The target is an acyl-CoA thioesterase from Actinomycetota.

Target sequence: MVAPRDDGNTGGGGSPASIVVQRRIEWPDTDASGMYHNTAAFRFIEVAETALLDRLGFVHAIYGRHPRVHLEADFLRPLRFRDMVDIHLTVENVGRTSVTYAFEMRSENEVAVRGRAVAVLLSEAGGKPVPWPEEHRRRLLTAGPQRGERLAEA

Starting nanobody, numbered sequentially along the chain: QVQLVESGGGLVQAGDSLRLACAASGITLSDYYVGWFRQAPGKEREYIARITRKGGNTYYADSVKGRYTISRDNAKNTAYLQMNSLKPEDTANYYCAAEDWPVTLTRPEDYKYWGQGTQVTVSS

Predicted starting complex, target first:
Amino acid sequence: MVAPRDDGNTGGGGSPASIVVQRRIEWPDTDASGMYHNTAAFRFIEVAETALLDRLGFVHAIYGRHPRVHLEADFLRPLRFRDMVDIHLTVENVGRTSVTYAFEMRSENEVAVRGRAVAVLLSEAGGKPVPWPEEHRRRLLTAGPQRGERLAEA
Amino acid sequence: QVQLVESGGGLVQAGDSLRLACAASGITLSDYYVGWFRQAPGKEREYIARITRKGGNTYYADSVKGRYTISRDNAKNTAYLQMNSLKPEDTANYYCAAEDWPVTLTRPEDYKYWGQGTQVTVSS
């Protein structure tokens, strides 16, 4: 694992880390009416976050130590069983101990869900907030777009 | 083995209509965006139209807007290009293309799968 981005000051790695992940709305993602269940969006965001952190090379180092502390979402269009969705996740901000992601779930080139999520890095599971290691902070802020995750390859 | 096979081309007169079909095998086309391109002799491949996975949105190059309609029938794993009010300058080899990644999709390099093309010749 090494981001192909140049962390100097001249190449392509100067933008916040981001990823696109594809998922299909399946039976567990729907409510009793067959419509997309609002809470399934949170699981899809976790999938995108995990894929991003894995591309950045430190998902295992922080596993169990980065709880999500804030989620907000606007549900703009209905999604239905078997719809293909593209989940766009972008690092919006990195605080001393936190990271904020902006996300959109898109179908048919339209935004169906849009929102933000905040996670905090802990010293250990159930521990205290700690600063991001400088290298991890730098990758979150500057690693740019990461290789996406296609549904057929998942 | 993925194949896209165009059909429906031929020789027609100015003002006529034609409907091209793009039949897919080896993929479930409803997972893919579909685009149509054309290439006249000695010219580069020109973007014409594209359609989203379920047909929720369609897009057209200015040169054909109002005259061409892209559509799809996912149950038949097929996409279509309806061409109306044809002109001699529409004479070209027409290609369909497919891609599952959400990029702009207006350039030939944006698509991973291509058909072999079908010739449309419009005489004056």
């Amino acid at each position: 694992m090494v981001a192909p981005r140049d962390d100097g000051n001249t190449g392509g790695g100067g933008s916040p880390a981001s990823i696109v992940v594809q998922r299909r709305i399946e039976w567990p993602d729907t409510d009793a009416s067959g419509m997309y269940h609002n809470t399934a969006a949170f699981r899809f965001i976790e999938v995108a976050e995990t894929a991003l952190l894995d591309r950045l090379g430190f998902v295992h180092a922080i596993y169990g130590r980065h709880p999500r502390v804030h989620l907000e979402a606007d549900f703009l269009r209905p999604l239905r069983f078997r719809d293909m969705v593209d989940i766009h996740l972008t690092v919006e901000n990195v605080g001393r101990t936190s990271v904020t992601y902006a996300f959109e779930m898109r179908s048919e080139n339209e935004v169906a869900v849009r929102g933000r999520a905040v996670a905090v890095l802990l010293s250990e599971a159930g521990g205290k907030p700690v600063p991001w290691p400088e290298e991890h902070r730098r990758r979150l802020l500057t690693a740019g777009p990461q290789r996406g995750e296609r549904l057929a390859e998942a | 083995q993925v194949q896209l096979v165009e059909s429906g081309g031929g020789l027609v007169q100015a003002g006529d209509s034609l409907r091209l079909a793009c039949a897919a095998s080896g993929i479930t086309l409803s997972d893919y965006y579909v685009g149509w391109f054309r290439q006249a002799p000695g010219k580069e491949r020109e973007y014409i139209a594209r359609i989203t996975r379920k047909g929720g949105n369609t897009y057209y190059a200015d040169s054909v807007k109002g005259r061409y309609t892209i559509s799809r029938d996912n149950a038949k794993n097929t996409a279509y290009l309806q061409m109306n009010s044809l002109k001699p300058e529409d004479t070209a080899n027409y290609y369909c293309a497919a891609e599952d990644w959400p990029v702009t999709l207006t350039r030939p390099e944006d698509y991973k799968y291509w058909g072999q093309g079908t010739q449309v010749t419009v005489s004056s």

All structures and binding effects described here are computed predictions rather than experimental measurements.

## Round 1: V34I, E99T, R107K

With V34I, E99T and R107K, the modelled interaction gets weaker. The variant has no reliable pose on the target. Of the three original residues, only Glu99 in CDR3 makes a steady contact, a salt bridge to the target's Arg150. Neutral threonine cannot replace it, a plausible cost, though the other changes may contribute.

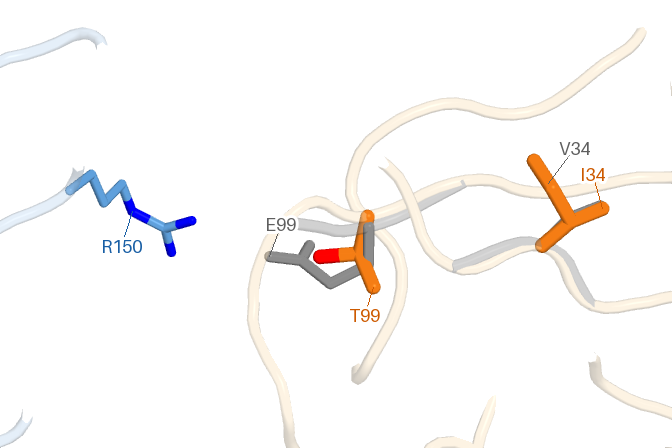
E99T and V34I overlaid on the earlier pose near target Arg150, with old side chains gray, new ones orange and target residues blue. Only one of the repeated predictions is pictured each time, with dashes for its possible hydrogen bonds; a bond that most other predictions lack is treated as absent in the text.

## Round 2: D31G, G56P

The calculation strongly disfavors D31G with G56P, and no clear pose emerges. In the reference, Asp31 of CDR1 pairs with the target's Arg24 and rests against Met84, while the backbone of Gly56 in CDR2 hydrogen-bonds to target Glu108. Glycine removes the charged side chain, and proline restricts the backbone and lacks an amide hydrogen, so either could be responsible.

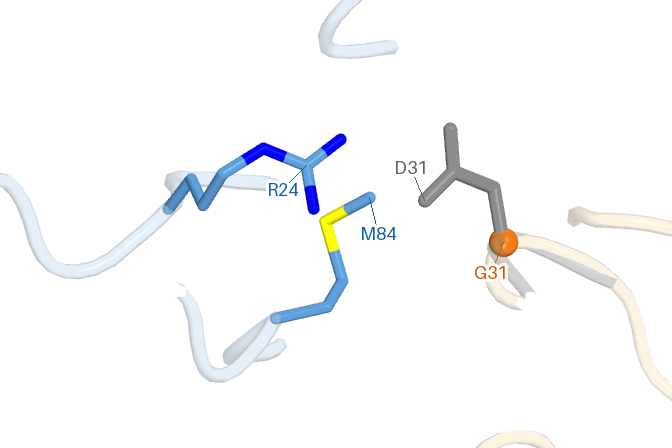
D31G overlaid on the earlier pose beside target Arg24 and Met84.

## Round 3: G55N, D100R

G55N and D100R leave the nanobody far less likely to bind, by the model. Its placement becomes uncertain. Gly55 normally bonds through its backbone to target Glu108, and Asp100 combines a backbone bond to target Gln22 with a salt bridge to Arg150. Arginine would turn that attraction into repulsion, while asparagine may strain the CDR2 turn.

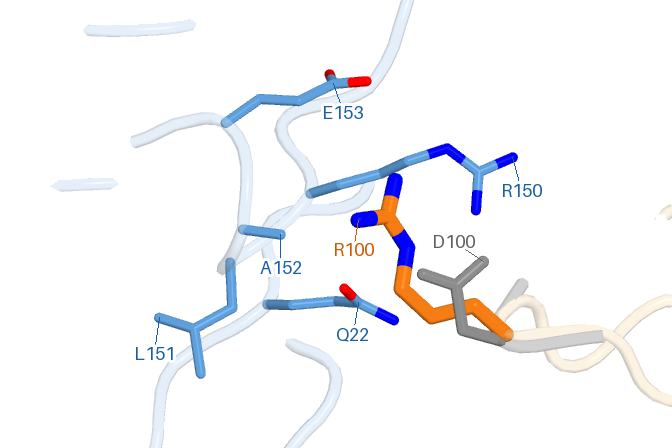
D100R overlaid on the earlier pose near target Gln22, Arg150 and Glu153.

## Round 4: R53L, K54R, E99Q

Combining R53L, K54R and E99Q makes the modelled interaction much weaker. All three positions supply salt bridges in the reference: Arg53 to target Asp86, Lys54 to Asp83 and Glu99 to Arg150. Only position 54 keeps its charge, and losing the other two pairs may explain why no pose settles.

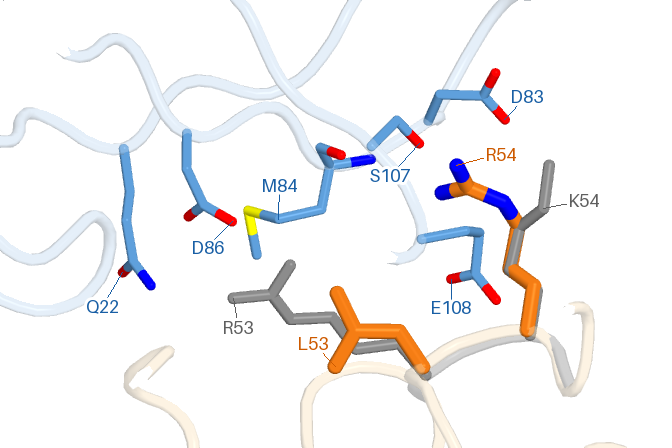
R53L and K54R overlaid on the earlier pose near target Asp83, Met84, Asp86 and Glu108.

## Round 5: D100E, W101L, P102K

The CDR3 changes D100E, W101L and P102K are heavily disfavored by the calculation. The reference's Trp101 lies across the target's Val20, Gln22 and Gly148 to Arg150, with Pro102 against Asp86. Leucine covers less surface, lysine loosens the loop and glutamate lengthens the partner of Arg150. Without a dependable pose, these remain possible explanations only.

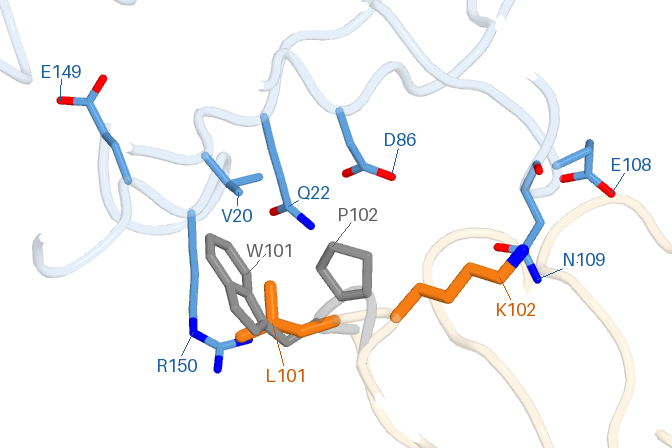
W101L and P102K overlaid on the earlier pose near target Val20, Gln22, Asp86 and Arg150.

## Round 6: Y33R, K54Y, G56S

By the model, a design with Y33R, K54Y and G56S is much less likely to bind. Tyr33 only grazes the target's Asp86 and Asn109, whereas Lys54 pairs with Asp83 and, like Gly56, holds Glu108 through its backbone. The variant finds no convincing pose, and the old contacts do not single out a cause.

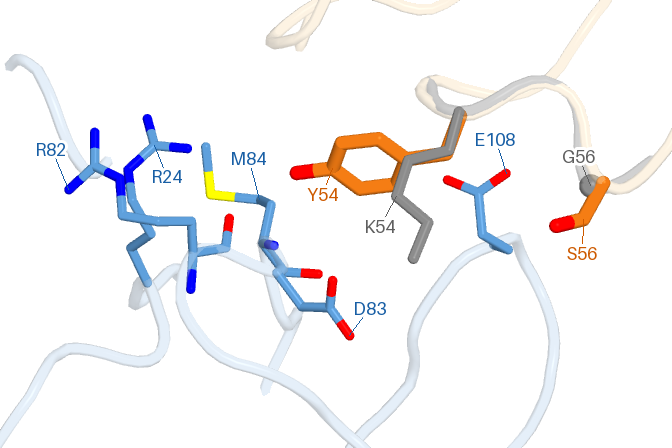
K54Y and G56S overlaid on the earlier pose near target Asp83, Met84 and Glu108.

## Round 7: Y33N, K54N, G56R

Y33N, K54N and G56R also weaken the modelled interaction greatly. The binder gives up the aromatic ring at 33, the charge facing target Asp83 and the flexible glycine beside target Glu108. The pose is again uncertain, so the result says little about any one substitution.

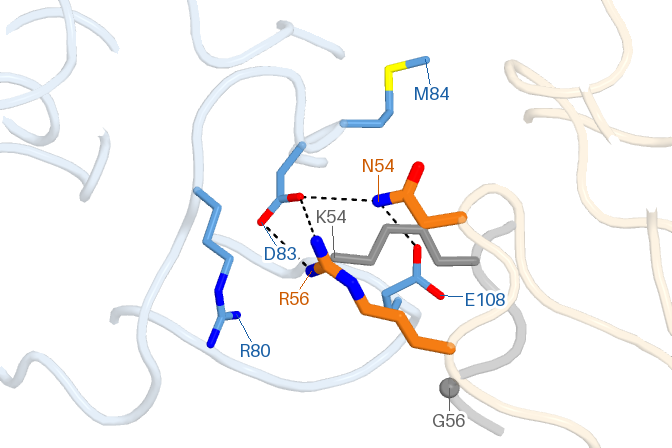
K54N and G56R with target Asp83, Met84 and Glu108.

## Round 8: G56K

With G56K alone, the modelled interaction gets stronger, and this becomes the reference. Lys56 keeps the backbone bond to target Glu108, lies against Glu108 and Glu110, and adds a salt bridge to Glu110. Those gains appear to outweigh the nearby positive charge of target Arg77.

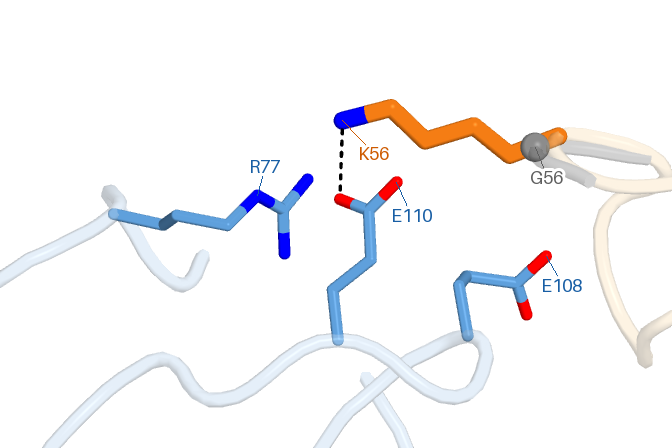
G56K among target Arg77, Glu108 and Glu110.

## Round 9: N57A

N57A is disfavored by the calculation, so Asn57 stays. Its amide hydrogen-bonds to the target's Glu110 and the backbone of Glu108, whereas alanine merely brushes Glu108. The binder's Lys56 also loses its packing and salt bridge with Glu110, suggesting that Asn57 helps hold its neighbor's contacts in place.

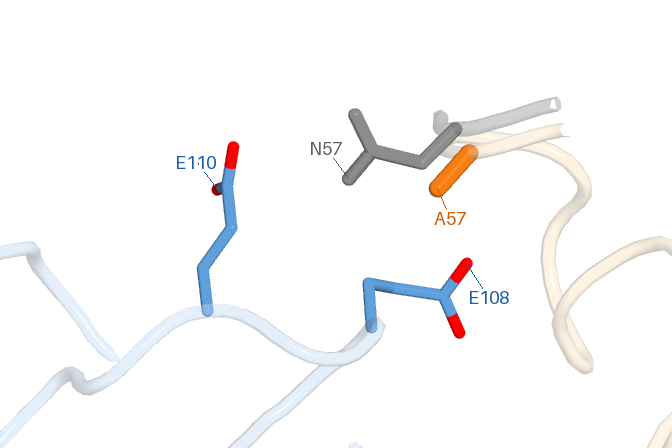
N57A beside target Glu108 and Glu110.

## Round 10: Y32H, D100S

Y32H with D100S makes the nanobody more likely to bind, by the model, and both are carried forward. Neither tyrosine nor histidine at 32 contacts the target steadily. Ser100 retains the backbone bond to target Gln22 and meets Arg150 with a hydrogen bond in place of the salt bridge. A charge is evidently dispensable here, perhaps because the binder's Glu99 already supplies one, but the contacts do not explain the gain.

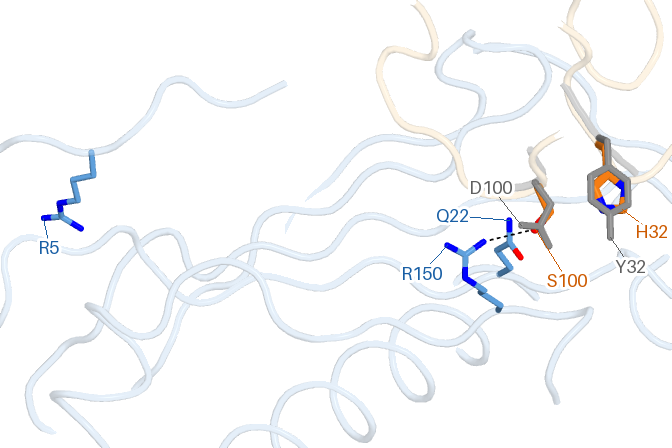
D100S and Y32H with target Arg5, Gln22 and Arg150.

## Round 11: D31V, K54V, W101Q

The modelled interaction is far weaker after D31V, K54V and W101Q. The valines remove salt bridges to the target's Arg24 and Asp83, and glutamine replaces the broad ring spanning target Val20 to Arg150. Disturbing all three CDRs at once probably accounts for the lack of a clear pose.

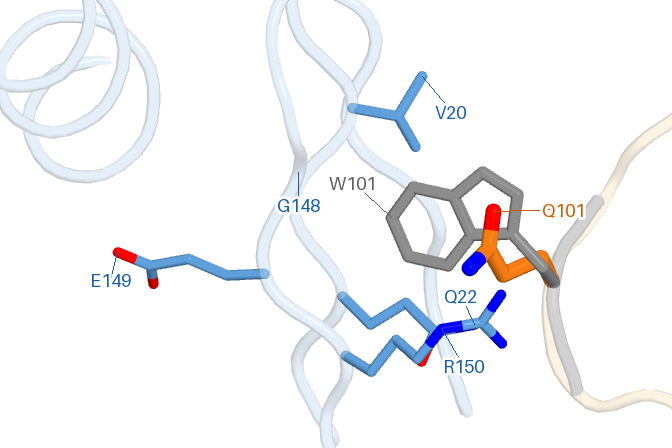
W101Q overlaid on the earlier pose near target Val20, Gln22 and Gly148 to Arg150.

## Round 12: Y33W, Y113W

The calculation favors Y33W with Y113W, giving a new reference. Tyr33, which by now hydrogen-bonds to target Asn109, gives way to a larger ring that packs against it, while the binder's Thr52 loses its own packing there. In CDR3, Trp113 gains a hydrogen bond to target Glu153 where tyrosine had no steady contact. Either tryptophan could provide the benefit.

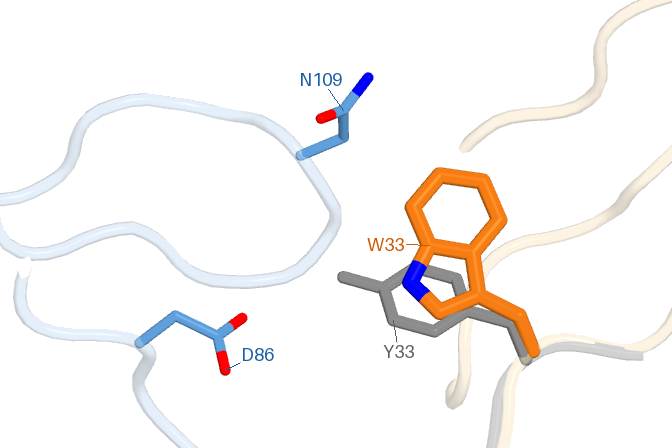
Y33W beside target Asp86 and Asn109.

## Round 13: S100D, P102L

S100D and P102L are strongly disfavored by the calculation. No reliable pose remains. Aspartate replaces the serine bonded to target Arg150, but earlier references accommodated it. Suspicion therefore falls more on leucine, which is bulkier and less rigid than the proline resting on target Asp86, although it is not tested alone.

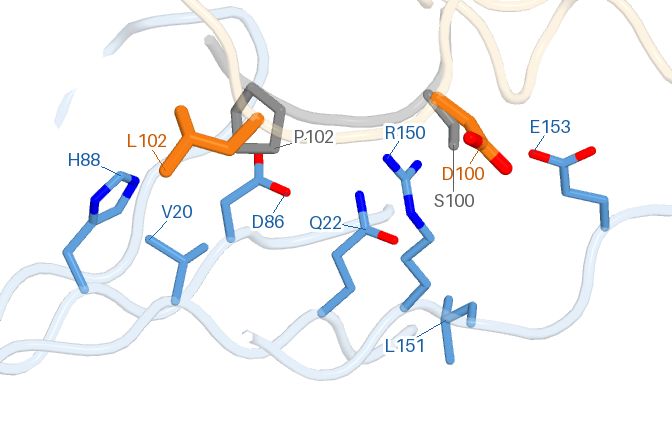
P102L and S100D overlaid on the earlier pose near target Gln22, Asp86 and Arg150.

## Round 14: T52L, W101R, P102S

With T52L, W101R and P102S, binding is far less likely, by the model. Leucine cannot make Thr52's side-chain hydrogen bond to target Glu108. Arginine would put a positive charge where Trp101 lies against target Arg150, and serine removes the proline's restraint. Any of these could leave the pose unresolved, as it is here.

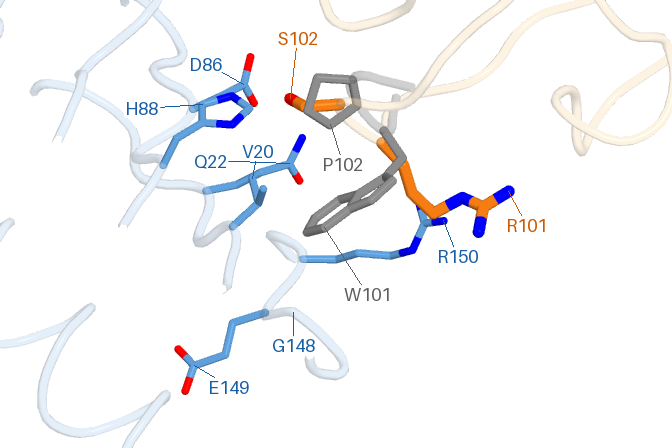
W101R and P102S overlaid on the earlier pose near target Val20, Asp86 and Arg150.

## Round 15: G26P, W101I

G26P with W101I makes the modelled interaction much weaker. This variant does keep a pose: Ile101 still touches target Val20 and Arg150 but loses Gln22, Gly148 and Glu149. The binder's Arg107 and Lys112 also end up near like charges, target Arg5 and Arg150 respectively. In CDR1, Pro26 loses only a glancing contact with target Ala154, so the smaller footprint at 101 seems the likelier cause.

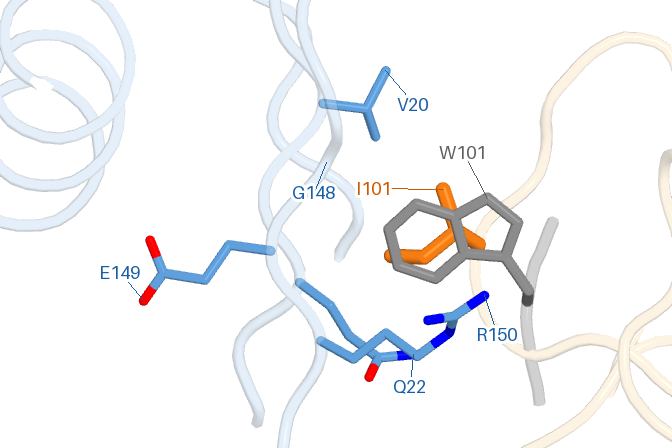
W101I against target Val20, Gln22 and Gly148 to Arg150.

## Round 16: K54Y, T104A, K112R

For K54Y, T104A and K112R, the modelled interaction gets stronger, and all three enter the reference. Tyr54 trades the salt bridge with target Asp83 for packing against it, keeps its contacts with Glu108 and adds a hydrogen bond to the backbone of Met84. K54Y was also present in round 6, so that loss probably reflects its companions or the earlier background.

In CDR3, Ala104 just reaches target Val2, where threonine had no steady contact. Arg112 loses the lysine's salt bridge to target Glu153 and sits near Arg150, an apparent cost. Meanwhile the target's N-terminal segment joins in, with its Pro4 backbone bonding to the binder's Trp101 and its Ala3 bonding and packing with Pro102. The gain cannot be assigned to one change.

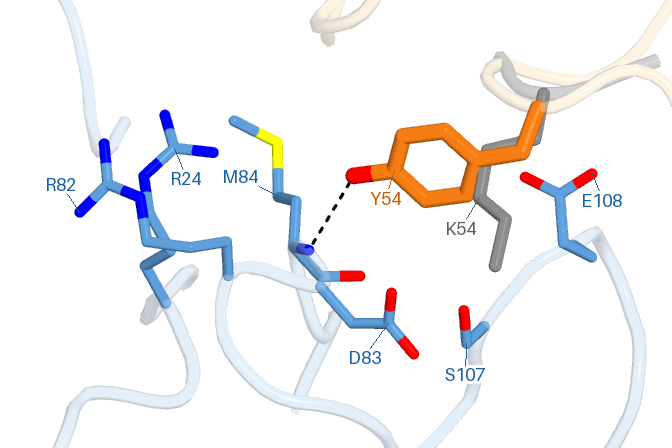
K54Y near target Asp83, Met84 and Glu108.

## Round 17: K56G

Reverting with K56G leaves the design much less likely to bind, by the model. Glycine removes the salt bridge to target Glu110 and the side-chain packing on Glu108 and Glu110, and no firm pose is found. The starting nanobody had a pose with glycine here, so the later design seems to depend more heavily on Lys56.

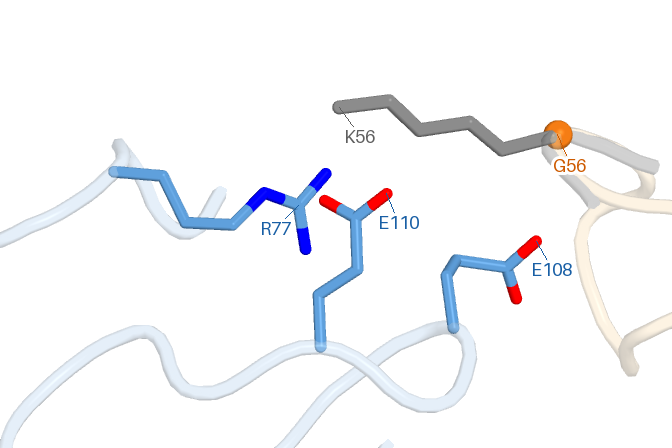
K56G overlaid on the earlier pose near target Arg77, Glu108 and Glu110.

## Round 18: D110R, R112K

The calculation strongly disfavors D110R with R112K. The binder's Asp110 in CDR3 forms a salt bridge with target Arg5, which arginine would repel. Lysine at 112 keeps the positive charge near target Arg150 and was tolerated earlier, making the charge reversal the more probable reason that the pose is lost.

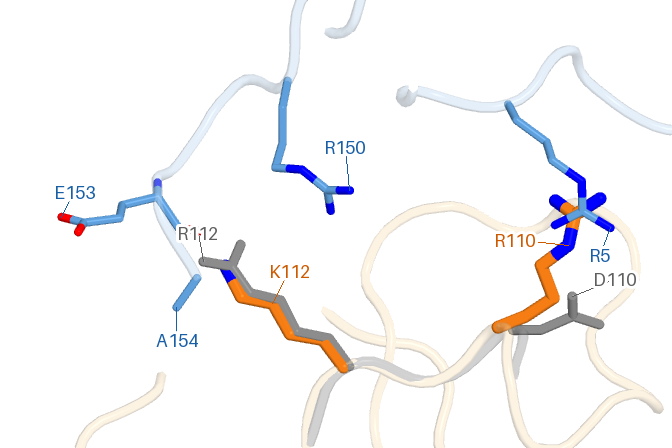
D110R and R112K overlaid on the earlier pose near target Arg5, Arg150 and Glu153.

## The final design

The best design is the reference from round 16, carrying Y32H, Y33W, K54Y, G56K, D100S, T104A, K112R and Y113W. The calculation favors it far above the start and predicts its interface with confidence, though Trp113's bond to target Glu153 is no longer among its contacts.

Final sequence: QVQLVESGGGLVQAGDSLRLACAASGITLSDHWVGWFRQAPGKEREYIARITRYGKNTYYADSVKGRYTISRDNAKNTAYLQMNSLKPEDTANYYCAAESWPVALTRPEDYRWWGQGTQVTVSS

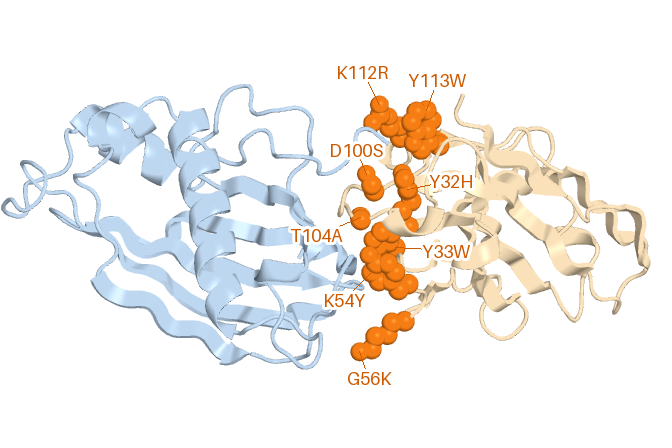
The final complex, with the target pale blue, the binder pale orange and side chains that differ from the start as orange spheres.

## What this target wants

The predictions favor a CDR2 that holds the target's Glu108 through backbone bonds from positions 53 to 56 and a hydroxyl at Thr52. Around these, Arg53 pairs with target Asp86, Tyr54 covers Asp83, and Lys56 and Asn57 engage Glu110. These last two have the firmest support, because each is tested alone. In CDR1, the favored design has acidic Asp31 facing target Arg24 and aromatic Trp33 against Asn109.

In CDR3, the predictions favor a broad ring at Trp101, covering the target's Val20, Gln22 and Gly148 to Arg150, followed by rigid Pro102. The target's Arg150 suits acidic Glu99 and small, polar Ser100, and its Arg5 suits Asp110.

They argue against removing or reversing the charges at binder positions 31, 53, 99 and 110, shortening Lys56 or Asn57, and replacing Trp101 or Pro102. Apart from positions 56 and 57, these cautions rest on combined changes and are less certain for any single residue.